Side-chain changes in a minibinder against an Enterobacterales tail fiber protein

This site on an Enterobacterales tail fiber protein posed a problem of mixed chemistry. Valine, methionine and aromatic side chains lay among amides, hydroxyls and charged groups, spread over helices, strands and loops. A binder had to cover nonpolar surface while compensating the polar groups that it cut off from water.

Target sequence: MSNKWPIFTGNNTQVNAVKISAIRQQDNGYGAITPEGGYPVVTVTDSFMRDWKPVVGGYLVQDATGQLVFMSAATFEAQFTPGGGGDVTSADITDATTVGKQVLTAANQAAARTAIGAGTSSLALGTTASTALAGNGTAAAATKLATARTITLTGAVTGSATFDGTGNISIATTAGA

Starting binder, 73 residues: DLIKFYKDFIKYLRKRLPKSEFRRQNFELSRLVDNGDEEEFKKRVKELVEKDPEYIKKLSEKYGIPFDRLFNQ

Co-folded model of the target and the binder:
Amino acid sequence: MSNKWPIFTGNNTQVNAVKISAIRQQDNGYGAITPEGGYPVVTVTDSFMRDWKPVVGGYLVQDATGQLVFMSAATFEAQFTPGGGGDVTSADITDATTVGKQVLTAANQAAARTAIGAGTSSLALGTTASTALAGNGTAAAATKLATARTITLTGAVTGSATFDGTGNISIATTAGA
Amino acid sequence: DLIKFYKDFIKYLRKRLPKSEFRRQNFELSRLVDNGDEEEFKKRVKELVEKDPEYIKKLSEKYGIPFDRLFNQ
Repeated sequence: MSNKWPIFTGNNTQVNAVKISAIRQQDNGYGAITPEGGYPVVTVTDSFMRDWKPVVGGYLVQDATGQLVFMSAATFEAQFTPGGGGDVTSADITDATTVGKQVLTAANQAAARTAIGAGTSSLALGTTASTALAGNGTAAAATKLATARTITLTGAVTGSATFDGTGNISIATTAGA
Repeated sequence: DLIKFYKDFIKYLRKRLPKSEFRRQNFELSRLVDNGDEEEFKKRVKELVEKDPEYIKKLSEKYGIPFDRLFNQ
């Protein structure tokens, strides 16, 4: 028997299978089963015929161990599709949570960040408008000082003003003694 | 709707059994469905899920397959 029956996959398993085009029961009770697709006739025992009751339109199915069984079209086609190593989807991972499946199926990096609640920070660290500042880094500029400071003049003139960088200041001065 | 029950049940089994044992059980379950041996099919299902009855209860309600009496015996 050729070991090249088409591969079908289902439920993360693979089988080799052929659809049955004809069945002839021999005088000794054995069956001669003709696959579609020009594959050689398969002879099965009378016990196979009795136990599995193959019919035209169903499938002969063989697993990796070489065990031969019959499945009706209804049971076979409910779970198997043609081809080896068909796609696995996120739905096949039954213990994954919604967040995990969203990461697996994200179309791009931004979608993946959104799925896990990460911010939009894909920025490298740095000090420019297009980078993120490290928490212990020195800013390129500040809008204002965190604490306003006093600028004091002493000596020949005196005066003081507070400054926080939000605007221009004037320091009124008085002649010293 | 035994075939739809069977389809969902084997997805559950694949998760619970090693690949070789899943294949053996699946082939036997398919034979029981194909031959119309519904009572033996239900017994085999009960044997395979004795530790997870809530899933089977949910599935039996979805497809109208009465399993409740088997778990109460």

All structures and outcomes here came from computational prediction, and none was measured. Each mutant was made from the best design so far and compared with it. Changes were always in the binder, and target residues are identified as such.

Mutant 1. Ser30→Tyr replaced a small residue on binder helix 2 that rested against target Met71. Following this change, the target was predicted to be bound far worse than by the starting design. No reliable binding arrangement emerged, perhaps because the space that held a serine could not take an aromatic ring.

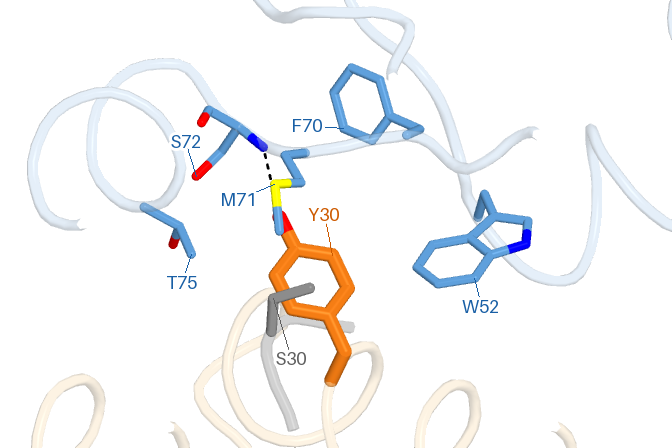
Ser30→Tyr is shown with the old side chain in gray, the new one in orange, and target residues including Trp52, Met71 and Thr75 in blue. Dashes in these pictures mark polar contacts in a single prediction; the description keeps to bonds found in a majority of the models.

Mutant 2. Phe22→Tyr and Asn26→Thr were made together on helix 2, where Phe22 had lain against target Asn11 and Thr13 and Asn26 had hydrogen-bonded to target Gln79. With both in place, the starting design was predicted to be outperformed, and both were carried forward. Tyr22 stayed on target Thr13 and hydrogen-bonded to Asn11, while Thr26 made no consistent contact. Binder Arg14 and Arg23 gained contacts with target Thr13, and Phe27 with target Gln67. A hydroxyl on the ring plausibly suited this polar patch, although neither change was tested alone.

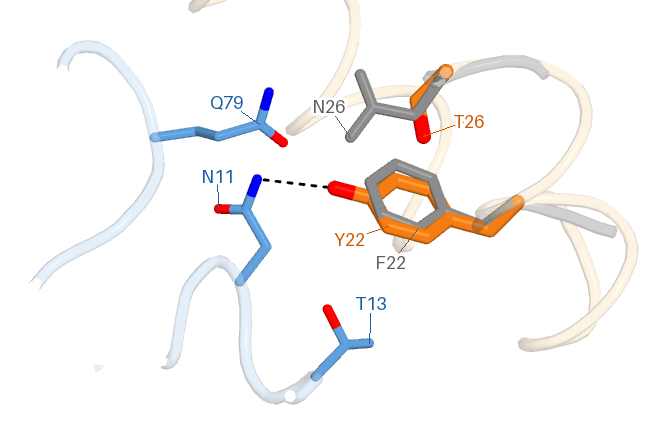
Phe22→Tyr and Asn26→Thr are shown with target Asn11, Thr13 and Gln79.

Mutant 3. Arg23→Tyr removed a helix 2 side chain that hydrogen-bonded to target Thr13 and touched Val15, Asp63 and Phe80. So changed, the binder was expected to bind less strongly. Tyr23 met target Thr13 and Asp63 and hydrogen-bonded to the Gln14 backbone, but no longer reached Val15 or Phe80, and binder Phe27 lost target Gln67. A broad, rigid ring may have fitted here less well than a flexible chain.

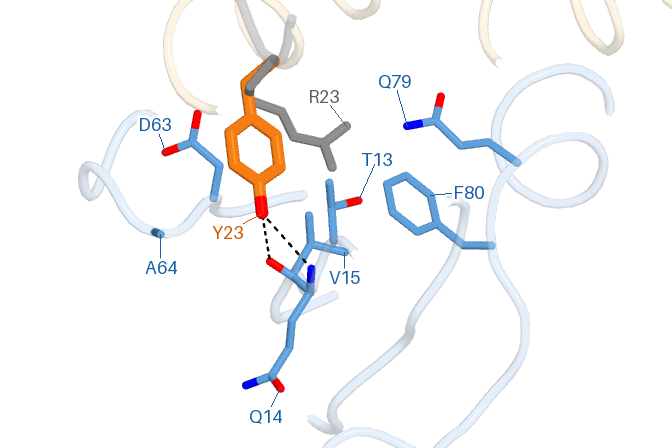
Arg23→Tyr is shown with target residues including Thr13, Gln14, Val15 and Asp63.

Mutant 4. Phe27→Met and Asp34→Pro altered two helix 2 positions. Phe27 had covered the target strand residues Val61, Asp63, Gln67, Val69 and Met71, while Asp34 had hydrogen-bonded to target Thr75 and to both the backbone and side chain of Ser72. The pair was predicted to reduce affinity greatly, and the binder could not be placed with confidence. Proline lacks a carboxylate and strains helices, and methionine lacks a flat face, so either could have been responsible.

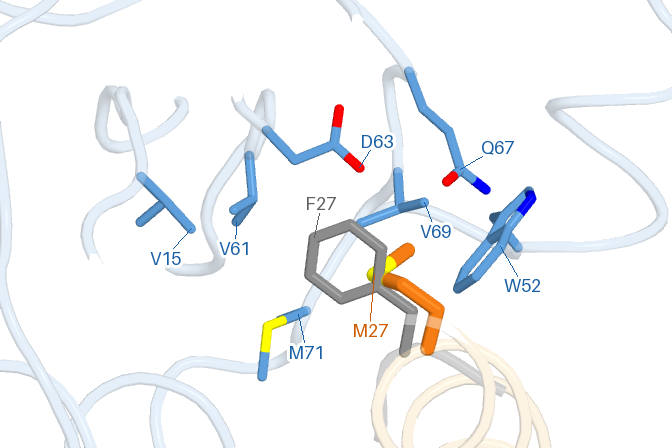
Phe27→Met is overlaid on the earlier design's pose, with target residues including Val61, Val69 and Met71.

Mutant 5. Arg14→Leu was combined with Arg23→Tyr. Arg14, on helix 1, had hydrogen-bonded to the target Asn11 backbone and touched Thr13, while Arg23 had contacted target Thr13, Val15, Asp63 and Phe80. After these changes, modelled binding was far worse than for the best design so far. Leu14 touched target Asn11 without a hydrogen bond, and Tyr23 again met target Thr13 and Asp63. The loss exceeded that from Tyr23 alone, suggesting that leucine was a poor partner for this polar loop.

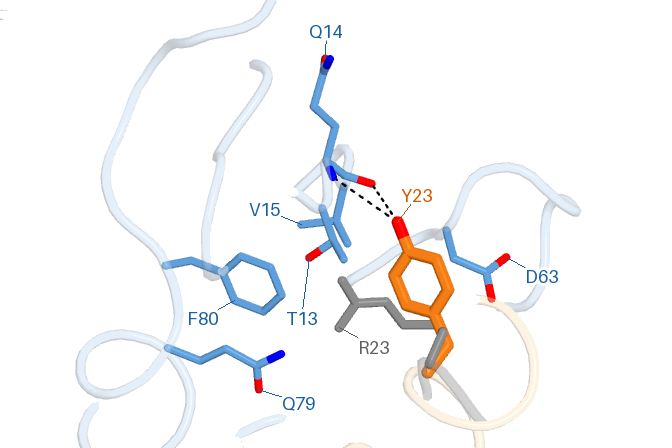
Arg23→Tyr is shown with target residues including Thr13, Asp63 and Phe80.

Mutant 6. Phe27→Leu exchanged the ring that covered target Val61, Asp63, Gln67, Val69 and Met71 for a smaller, branched group. The best design so far was predicted to remain the better binder. Leu27 reached only target Trp52 and Val69, and other contacts shifted, with binder Ser30 moving from target Met71 to Thr75. Hydrophobicity alone was apparently insufficient without the breadth to span the strands.

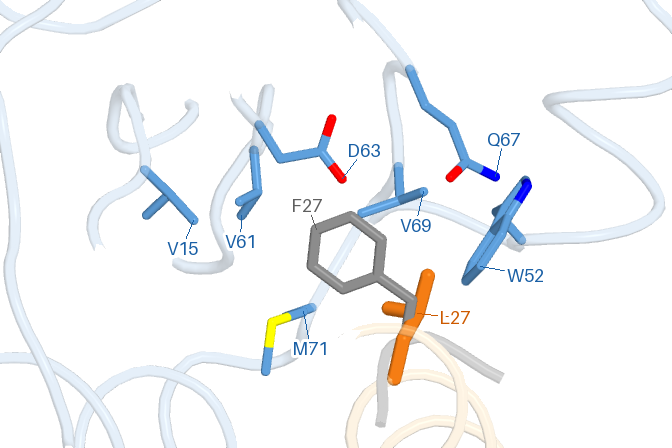
Phe27→Leu is shown with target residues including Trp52, Val61, Val69 and Met71.

Mutant 7. Ile3→Tyr, on helix 1, and Lys19→Glu, on helix 2, changed two peripheral residues. Ile3 had grazed target Ala74 and Ala78, and Lys19 had brushed target Asn12 and Thr13. The resulting binder was expected to bind much less strongly. Tyr3 nevertheless settled against target Ala74 and Thr75, and Glu19 against target Thr13, so the contacts did not explain the loss.

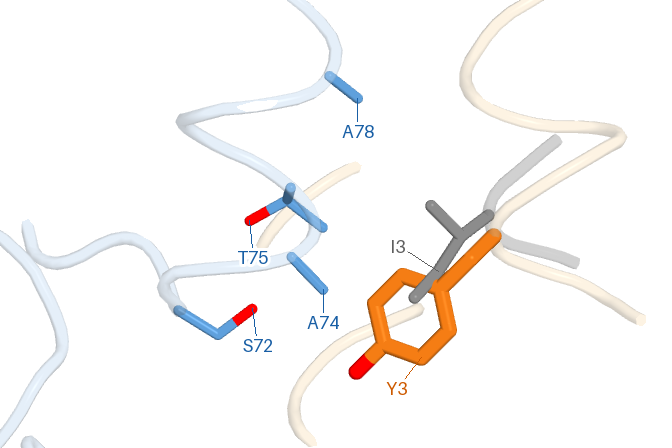
Ile3→Tyr is shown with target Ser72, Ala74, Thr75 and Ala78.

Mutant 8. Arg14→Asn and Tyr22→Phe changed two residues that each hydrogen-bonded to target Asn11 and touched Thr13. Compared with the best design so far, the pair was predicted to reduce affinity. Asn14 kept the backbone hydrogen bond but lost target Thr13, while Phe22 touched both target residues without a hydrogen bond. This was consistent with a useful Tyr22 hydroxyl, although Asn14 could have shared the cost.

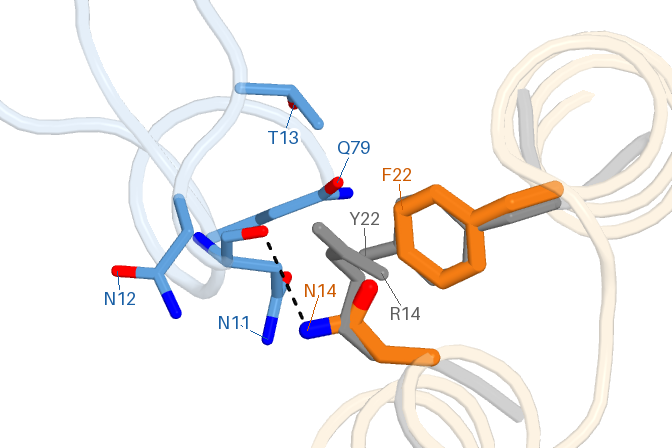
Tyr22→Phe and Arg14→Asn are shown with target Asn11, Asn12, Thr13 and Gln79.

Mutant 9. Ser30→Gln and Asp34→Phe replaced the serine beside target Met71 and the carboxylate bonded to target Ser72 and Thr75. Following these changes, the target was predicted to be bound far worse, and no dependable complex was obtained. Crowding at position 30 and the loss of hydrogen-bond acceptors at position 34 were both plausible causes.

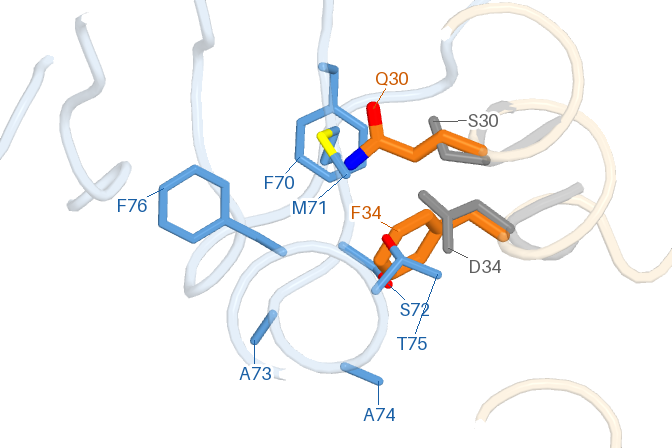
Asp34→Phe and Ser30→Gln are overlaid on the earlier design's pose, with target residues including Met71, Ser72 and Thr75.

Mutant 10. Lys11→Arg and Arg14→His both lay on helix 1. Binder Lys11 had only skimmed target Asn11, whereas Arg14 had bonded to that residue's backbone and touched target Thr13. The best design so far was computed to be the better binder by a wide margin. Arg11 remained marginal and His14 kept the hydrogen bond, but positions 14 and 22 lost target Thr13, and Phe27 lost target Gln67. Other contacts were gained, so the size of the drop was not well explained.

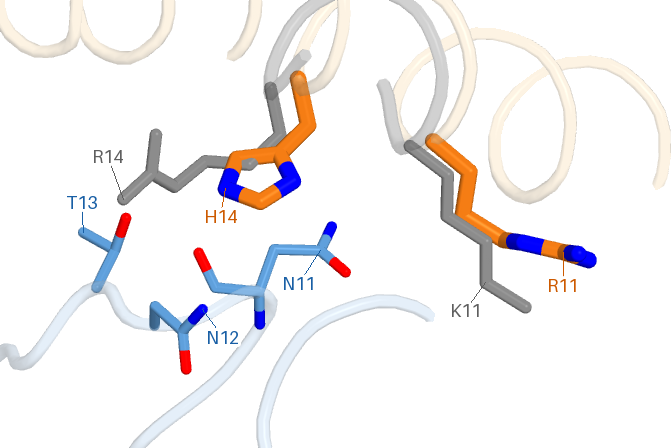
Arg14→His and Lys11→Arg are shown with target Asn11, Asn12 and Thr13.

Mutant 11. Val49→Gly removed a helix 3 side chain that had no persistent contact with the target. With this change, the binder was predicted to bind more strongly, and Gly49 was carried forward. It made no persistent contact either, which left the gain unexplained. An indirect adjustment of the binder's helices was possible, although glycine usually destabilizes a helix.

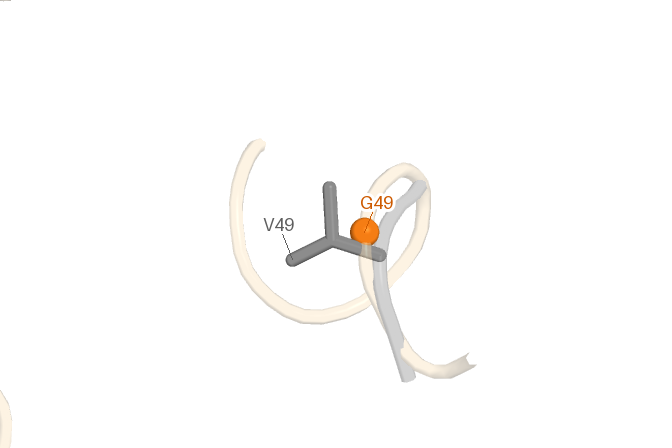
Val49→Gly is shown, with no target residue near enough to be drawn.

Mutant 12. Arg23→Thr and Ser30→Met shortened the residue contacting target Thr13, Val15 and Asp63 and lengthened the one beside target Met71. Together they were predicted to reduce affinity sharply, leaving the binder's placement uncertain. Every larger residue tried at position 30 had now accompanied such a result, which suggested limited room there, although Thr23 may have contributed.

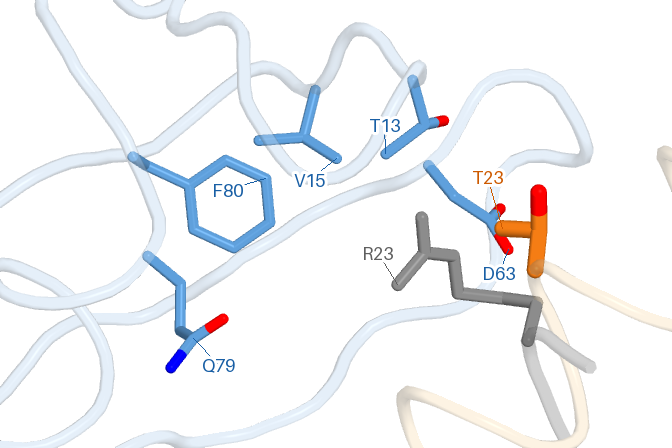
Arg23→Thr is shown with target residues including Thr13, Val15 and Asp63.

Mutant 13. Arg14→Ser trimmed the residue that bonded to the target Asn11 backbone and touched Thr13. Afterward, the target was expected to be bound about as well as before, and the change was not kept. Ser14 simply rested against target Asn11. The hydrogen bonds from Tyr6 to target Gln79 and from Arg23 to target Thr13 also disappeared, while Ser30 gained target Thr75. Arginine therefore seemed dispensable at position 14, at least when a small polar residue replaced it.

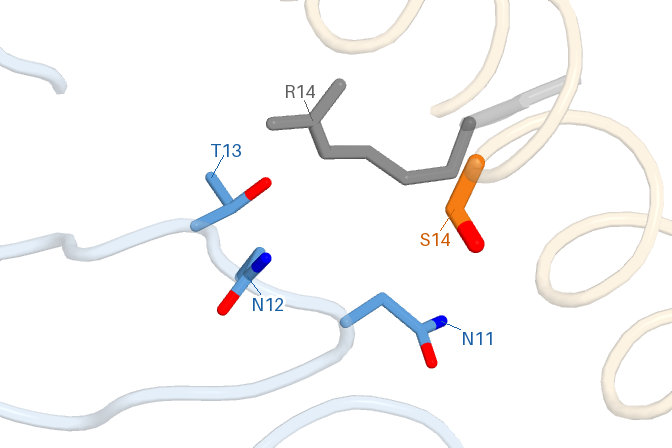
Arg14→Ser is shown with target Asn11, Asn12 and Thr13.

Mutant 14. Tyr6→Pro replaced a helix 1 residue that hydrogen-bonded to target Gln79. The best design so far was predicted to remain much the better binder, and the mutant found no convincing position on the target. Because mutant 13 had lost the same hydrogen bond without evident cost, distortion of the helix or removal of the ring was the likelier cause.

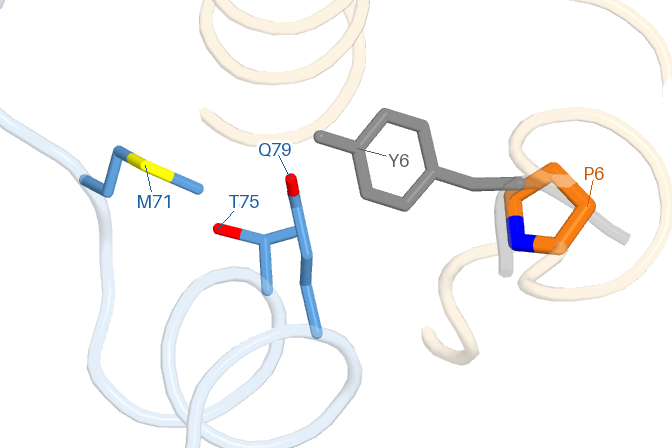
Tyr6→Pro is overlaid on the earlier design's pose, with target Met71, Thr75 and Gln79.

Mutant 15. Tyr6→Phe and Asp34→Ser removed the hydroxyl bonded to target Gln79 and the carboxylate bonded to target Ser72 and Thr75. Changed in this way, the binder was expected to bind far less strongly, and no trustworthy contacts could be read. Suspicion fell mainly on position 34, where a short, neutral serine could hardly reproduce the aspartate's bonds, but the two effects were not separated.

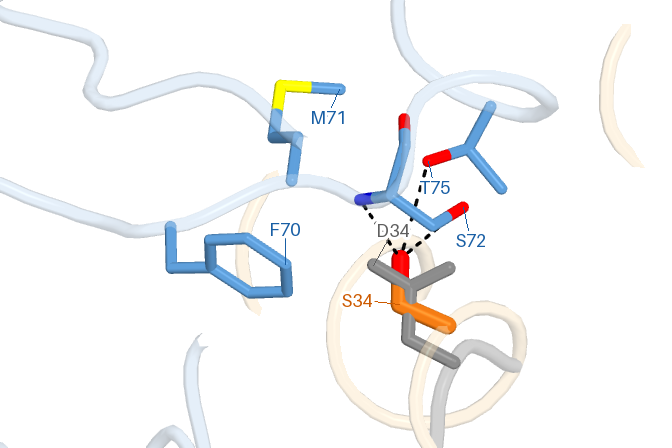
Asp34→Ser is shown with target Phe70, Met71, Ser72 and Thr75.

Mutant 16. Arg23→Leu and Asn35→Gln were paired on helix 2. Arg23 had contacted target Thr13, Val15 and Asp63, and Asn35 had hydrogen-bonded to the target Asp51 backbone. The pair was predicted to enhance affinity, and both were carried forward. Leu23 lay against target Thr13, while Gln35 kept the backbone bond and also reached target Lys53. Binder Thr26 gained a hydrogen bond to target Gln79, and Lys19 and Ser30 settled against target Thr13 and Thr75, respectively. Leucine's compactness, glutamine's extra reach, or both may have seated the helix better.

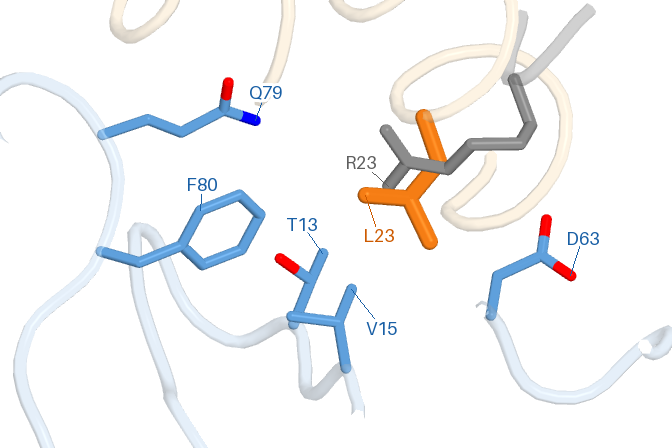
Arg23→Leu is shown with target residues including Thr13, Val15, Asp63 and Gln79.

Mutant 17. Leu23→Ile and Phe27→Ile changed the residue on target Thr13 and the ring over target Val61, Asp63, Val69 and Met71. Following these changes, computed binding was worse than for the best design so far. Ile23 preserved its contact, but Ile27 reached only target Trp52 and Val69. The resemblance to mutant 6 pointed to the missing ring, without excluding a cost from Ile23.

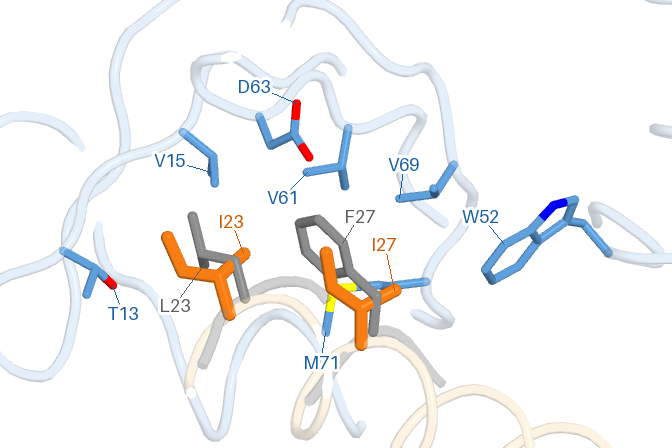
Phe27→Ile and Leu23→Ile are shown with target residues including Thr13, Trp52, Val69 and Met71.

Mutant 18. Gln35→Glu put a negative charge on the residue that bonded to the target Asp51 backbone and touched Lys53. The best design so far was predicted to stay the better binder. Glu35 formed a salt bridge with target Lys53, and some contacts appeared elsewhere, but the backbone bond was lost. Unlike asparagine and glutamine, glutamate has no side-chain donor for a backbone carbonyl, and the salt bridge probably did not compensate.

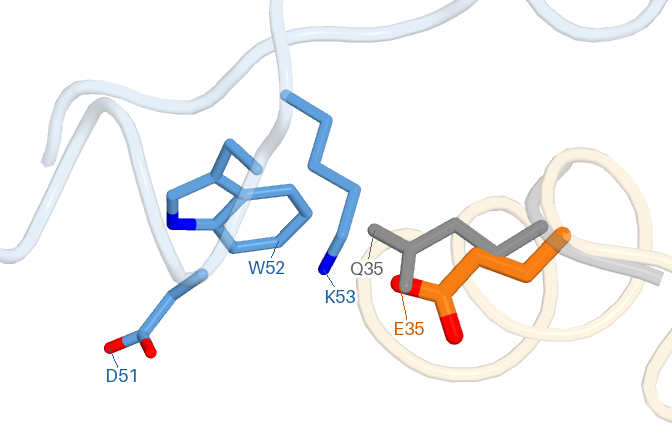
Gln35→Glu is shown with target Asp51, Trp52 and Lys53.

The best design overall was mutant 16, which carried Phe22→Tyr, Arg23→Leu, Asn26→Thr, Asn35→Gln and Val49→Gly. It was predicted to bind far better than the starting design, with a confidently modelled interface.

Final binder sequence: DLIKFYKDFIKYLRKRLPKSEYLRQTFELSRLVDQGDEEEFKKRVKELGEKDPEYIKKLSEKYGIPFDRLFNQ

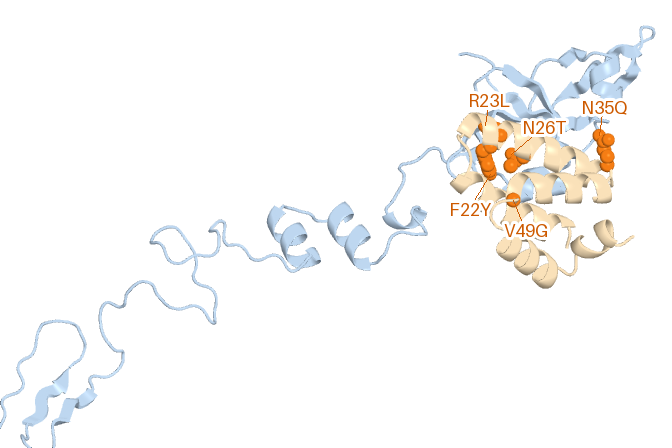
The whole final complex is shown with the target in pale blue, the binder in pale orange, and side chains that differ from the start as orange spheres.

The predictions favored an interface carried mainly by binder helix 2. Its center called for a broad aromatic ring at position 27 across the target strands, a small residue at 30 beside target Met71, and aspartate at 34 to accept hydrogen bonds from target Ser72 and Thr75. On either side, they favored tyrosine at 22 for target Asn11, leucine at 23 on target Thr13, and a neutral amide at 35 for the target Asp51 backbone. The evidence for Tyr22, Leu23 and Asp34 came from paired changes and was less certain. Helix 1 added Tyr6 against target Thr75 and Gln79, and accepted either arginine or serine at 14.

The predictions argued against bulk at position 30, branched aliphatic residues at 27, tyrosine at 23, glutamate at 35, proline in the contacting helices, and probably leucine at 14. They favored keeping the central fit and its hydrogen bonds intact, since an added contact, even a salt bridge, did not reliably improve modelled binding.